Variants of a minibinder against dihydrofolate reductase

The target is dihydrofolate reductase from Bacillales.

Target sequence: MISYIVAHDPNLVIGKDNQLPWHLPGDLAYFKKQTMGKAMVMGRKTFESIGRPLPGRLNIVVTRNSDYQADGAVVVNTVGDAVNRAREYAPEVMVIGGAGLFNELMDQADRLYVTLVKQPFEGDTYFPEYREDWVLVSRSEEHQSDDGIAYDYRVYERKQTL

Starting binder sequence: RHIRERLKELAKRVTDPELKQFIRRVAYQLLRLRFYGSEDDSPESVNAELAKISLDDLRDFMRRFFPKASEERIEEVVRRLQ

All structures here are computed, and each mutation's effect is inferred from the predicted interface rather than measured.

The first mutant, K68N, is predicted to leave binding about the same. It trades a positive charge in a binder loop for a neutral amide. Neither it nor the starting design can be placed reliably on the target, and the start remains the current lead.

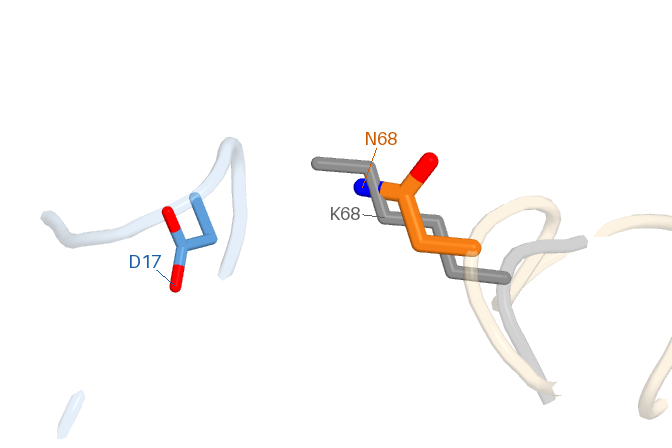
Binder mutation K68N near target D17, with the old side chain in gray, the new one in orange and the target in blue. Here and below, any dashes link polar atoms that lie close in one sampled model; the text follows the consensus of the predictions, so the two can differ.

R4V/G37A is predicted to diminish binding. It puts valine, a poor helix former, in the binder's helix 1 and adds a methyl group in helix 2. Without a dependable bound structure, the loss cannot be traced to either mutation.

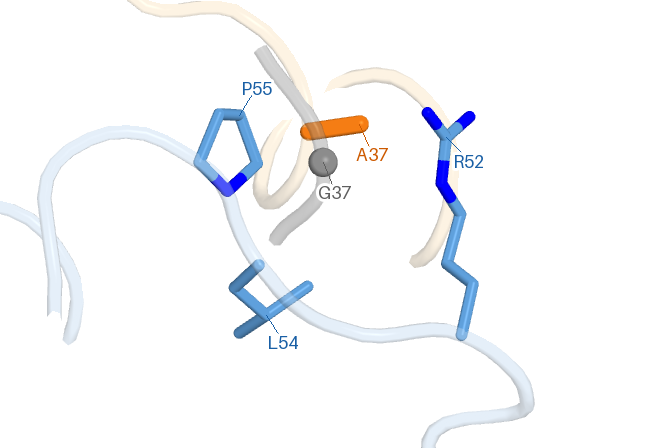
Binder mutation G37A with target R52, L54 and P55.

With R4V/Q29L, predicted binding also diminishes. Q29L replaces a polar side chain in helix 2 with a hydrophobic one, but the binder's placement is still uncertain. R4V is common to both losses, which makes it a suspect without isolating its effect.

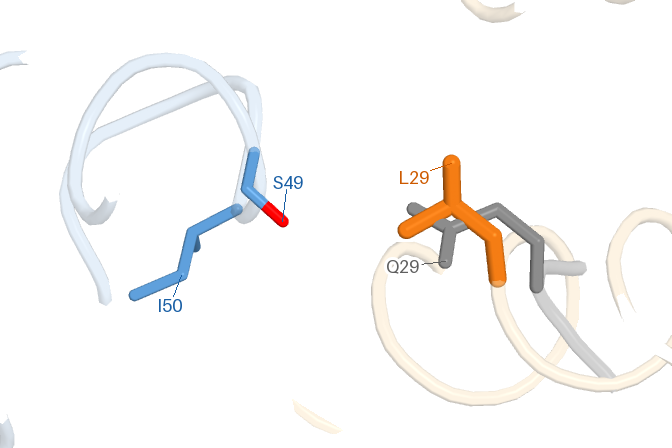
Binder mutation Q29L with target S49 and I50.

F35Y makes little difference to predicted binding. It adds a hydroxyl to an aromatic ring in helix 2, and there are no trustworthy contacts to compare.

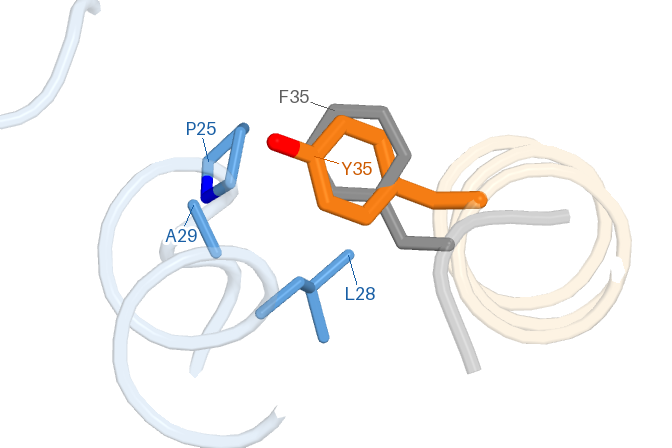
Binder mutation F35Y with target P25, L28 and A29.

R24K likewise leaves predicted binding about level. Lysine keeps the positive charge at this helix 2 position, and the complex remains poorly defined. The starting design is still the current lead.

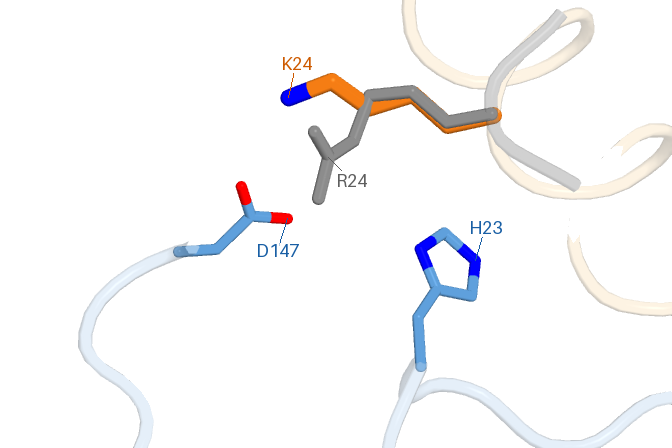
Binder mutation R24K with target H23 and D147.

L33Y is predicted to boost binding. The binder now takes a well-defined position, with Y33 in helix 2 lying against target loop residues G51 and R52 and making a backbone hydrogen bond to R52. A flat ring may suit this surface better than a branched leucine, since glycine leaves its backbone exposed and arginine offers a long side chain to rest on. This mutant becomes the current lead.

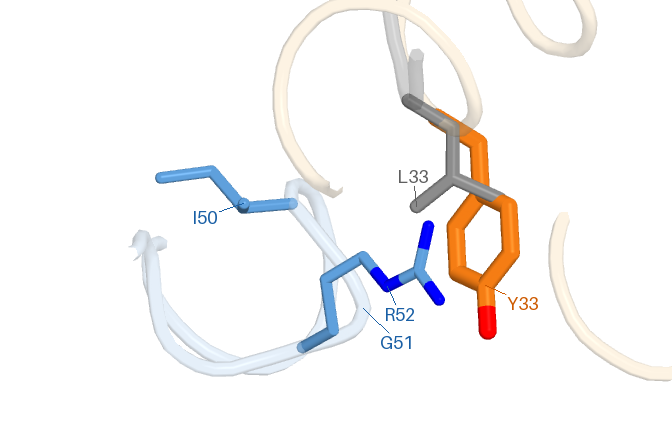
Binder mutation L33Y with target I50, G51 and R52.

R24Q/R32D is predicted to diminish binding sharply. In the current lead, binder R24 forms a salt bridge with target D147, while binder R32 rests against target L28 and I50 and hydrogen bonds to both the backbone and side chain of S49. The mutant no longer settles reliably on the target. Glutamine cannot form the salt bridge, and aspartate lacks arginine's reach and hydrogen bond donors, so either helix 2 mutation could be responsible.

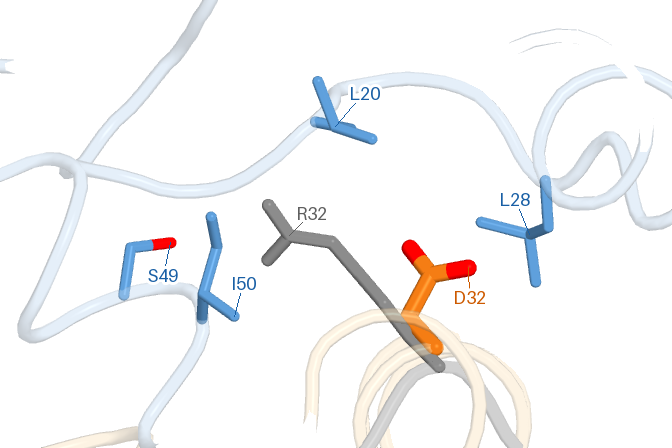
Binder mutation R32D, laid onto the earlier design's pose, with target L20, L28, S49 and I50.

Y36L is predicted to boost binding greatly. The tyrosine in helix 2 contacts target L28, F31, I50 and L54. Leucine gives up I50, keeps the others and adds a backbone hydrogen bond to target R57, while binder F35 gains one to target K32. The smaller, wholly nonpolar side chain probably fits this hydrophobic patch better, letting the helix seat more closely. The current lead now carries L33Y/Y36L.

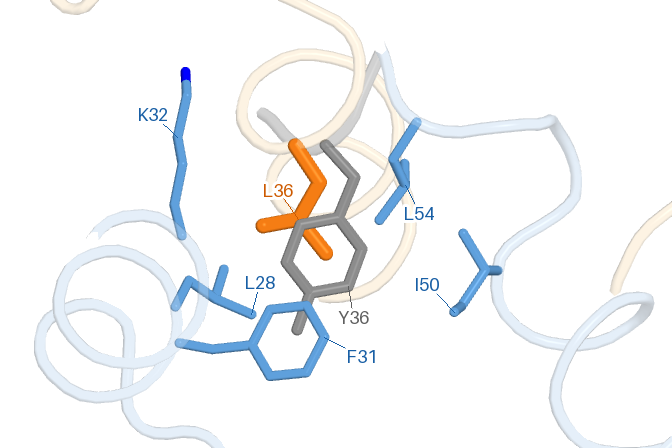
Binder mutation Y36L with target L28, F31, K32, I50 and L54.

For R64A/F65K, predicted binding is much diminished. Both helix 4 residues meet target G51 in the current lead: R64 hydrogen bonds to its backbone and F65 lies against it. The mutant's placement becomes uncertain, suggesting that helix 4 helps steady the complex, although the two effects cannot be separated.

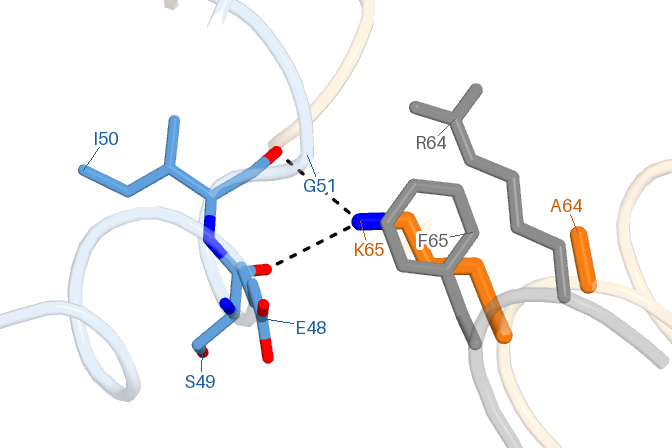
Binder mutations R64A/F65K with target E48, S49, I50 and G51.

L31Y is predicted to leave binding essentially unchanged. Leucine at this helix 2 position touches target P25 and L28, whereas tyrosine keeps only L28. Binder D40 gains a backbone hydrogen bond to target K32, which may offset the loss. The current lead keeps L31.

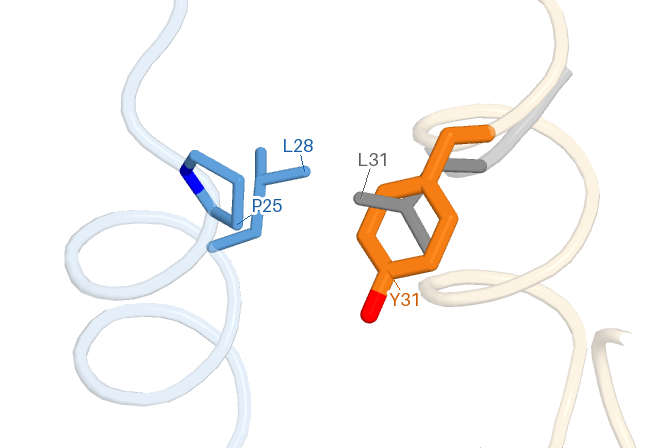
Binder mutation L31Y with target P25 and L28.

K68D has little predicted effect on binding. Neither lysine nor aspartate makes a consistent target contact from this loop position, which may be why the charge reversal is tolerated. It is not carried forward.

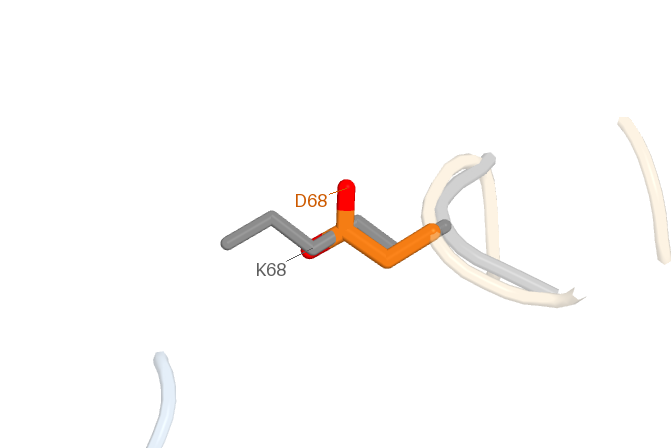
Binder mutation K68D, with no target residue close enough to be drawn.

L36D is predicted to diminish binding severely. Aspartate retains the backbone hydrogen bond to target R57 but loses leucine's contacts with target L28, F31 and L54. The damage spreads along helix 2: binder Y28 parts from target L28, and binder R32 loses target I50 and its bond to the S49 backbone. A charge is probably too costly to bury in this patch, where both tyrosine and leucine offer nonpolar surface.

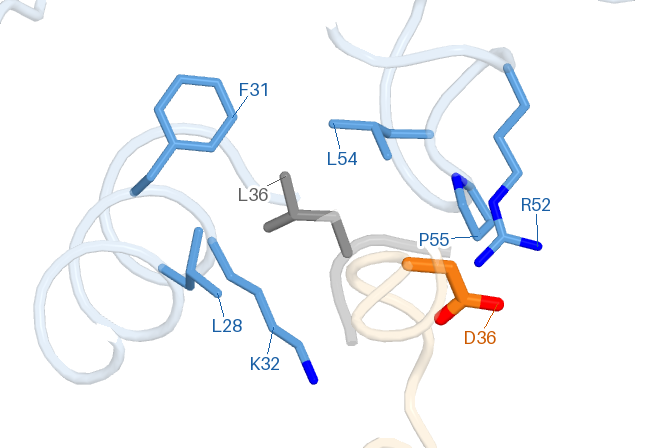
Binder mutation L36D with target L28, F31, K32, R52, L54 and P55.

G37L also greatly diminishes predicted binding. Glycine in helix 2 only grazes target R52, L54 and P55. Leucine makes fuller contact with R52, but binder R32 loses target I50 and binder L36 loses target L28. The added bulk seems to nudge the helix out of place, which would also fit the earlier loss with R4V/G37A.

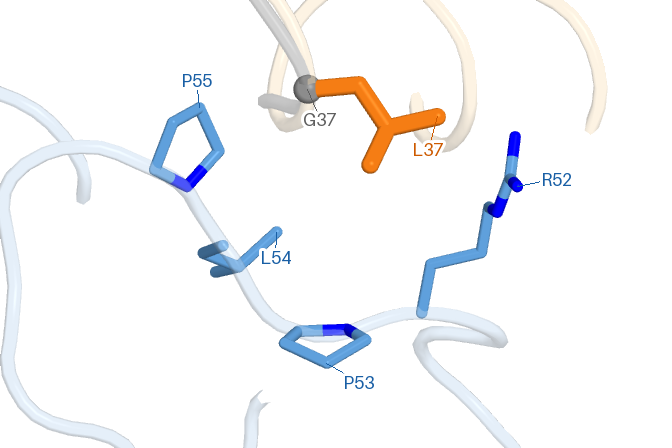
Binder mutation G37L with target R52, P53, L54 and P55.

Y28V/L31F is predicted to diminish binding. Binder Y28, in helix 2, spreads across target H23, L24, P25 and L28 and hydrogen bonds to the L24 backbone, whereas valine reaches only H23. Binder F31 keeps leucine's contacts and adds target H23. Elsewhere, binder R4, R32 and D40 gain contacts with target H23, L20 and K32, respectively, but R32 loses target I50 and the S49 backbone, and binder L36 loses its bond to target R57. Removing the tyrosine is a plausible cause, though L31F may contribute.

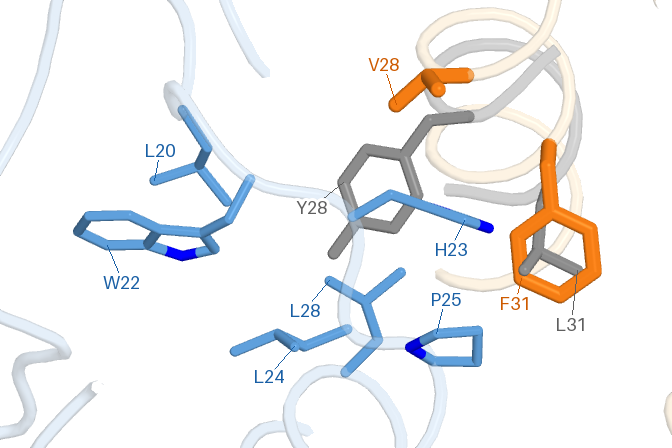
Binder mutations Y28V/L31F with target L20, W22, H23, L24, P25 and L28.

R25D/R34V, both in helix 2, is predicted to boost binding. Binder R25 only brushes target Q19 and H23, while the shorter aspartate hydrogen bonds to H23. Binder R34 has no consistent partner, and valine lightly touches target R52. Binder D41 also comes to rest against target K32. Aspartate can accept a hydrogen bond from histidine, which may explain the gain, but neither mutation can take sole credit. Both join the current lead.

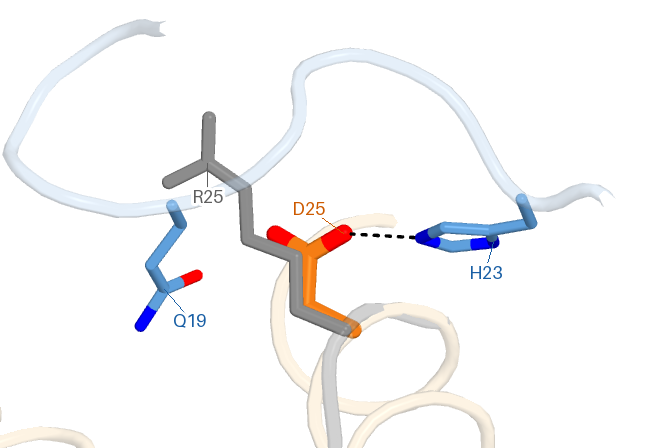
Binder mutation R25D with target Q19 and H23.

With Y28N/D41S, binding is predicted to diminish steeply. Asparagine keeps only target H23 from the tyrosine's broad footprint. In the binder loop, S41 still touches target K32, but a hydrogen bond replaces the salt bridge. Binder E39 gains a backbone hydrogen bond to K32, yet binder D25 loses its bond to target H23 and binder R32 loses its bonds to target S49. This again suggests that the ring at binder position 28 supports its neighbors, although the lost charge may matter too.

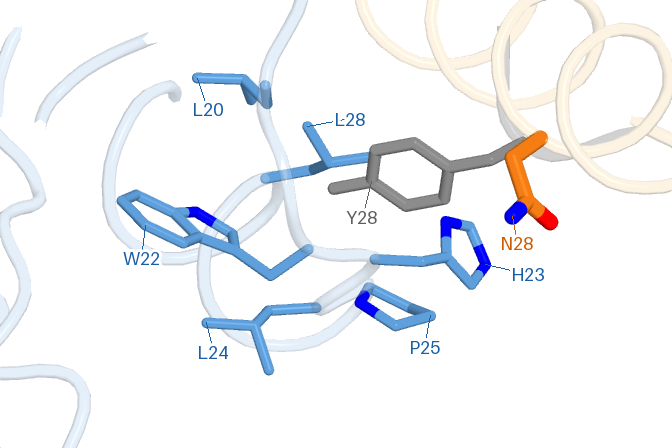
Binder mutation Y28N with target L20, W22, H23, L24, P25 and L28.

The best design of the series carries R25D/L33Y/R34V/Y36L. It is predicted to bind far better than the start, with a confidently modelled interface.

Final binder sequence: RHIRERLKELAKRVTDPELKQFIRDVAYQLLRYVFLGSEDDSPESVNAELAKISLDDLRDFMRRFFPKASEERIEEVVRRLQ

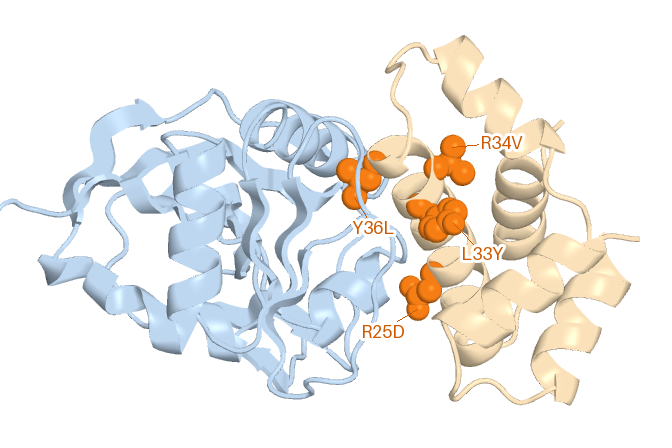
The final complex, with the target in pale blue, the binder in pale orange and side chains that differ from the start as orange spheres.

Against this target, the predictions favor an interface carried by binder helix 2. They favor a medium-sized hydrophobic side chain at position 36, facing target L28, F31 and L54, and a tyrosine at 33, against target G51 and R52. Glycine appears to suit position 37, where room seems scarce. Binder L31 and F35 add nonpolar contact around target L28; tyrosine brings no clear gain at either, though F35Y was compared only with the starting design.

Less directly, paired mutations support a broad aromatic residue at binder position 28, a long hydrogen bond donor at 32 for target S49, and a short acceptor at 25 for target H23. They are also consistent with keeping complementary charges, binder R24 for target D147 and binder D41 for target K32, and with keeping R64 and F65 of helix 4 against target G51. Binder K68 forms a salt bridge with target D17 in the final model, but replacing it in earlier designs matters little. The predictions argue against a negative charge at binder position 36, bulk at 37 and, more tentatively, small side chains at 28 or an acidic one at 32.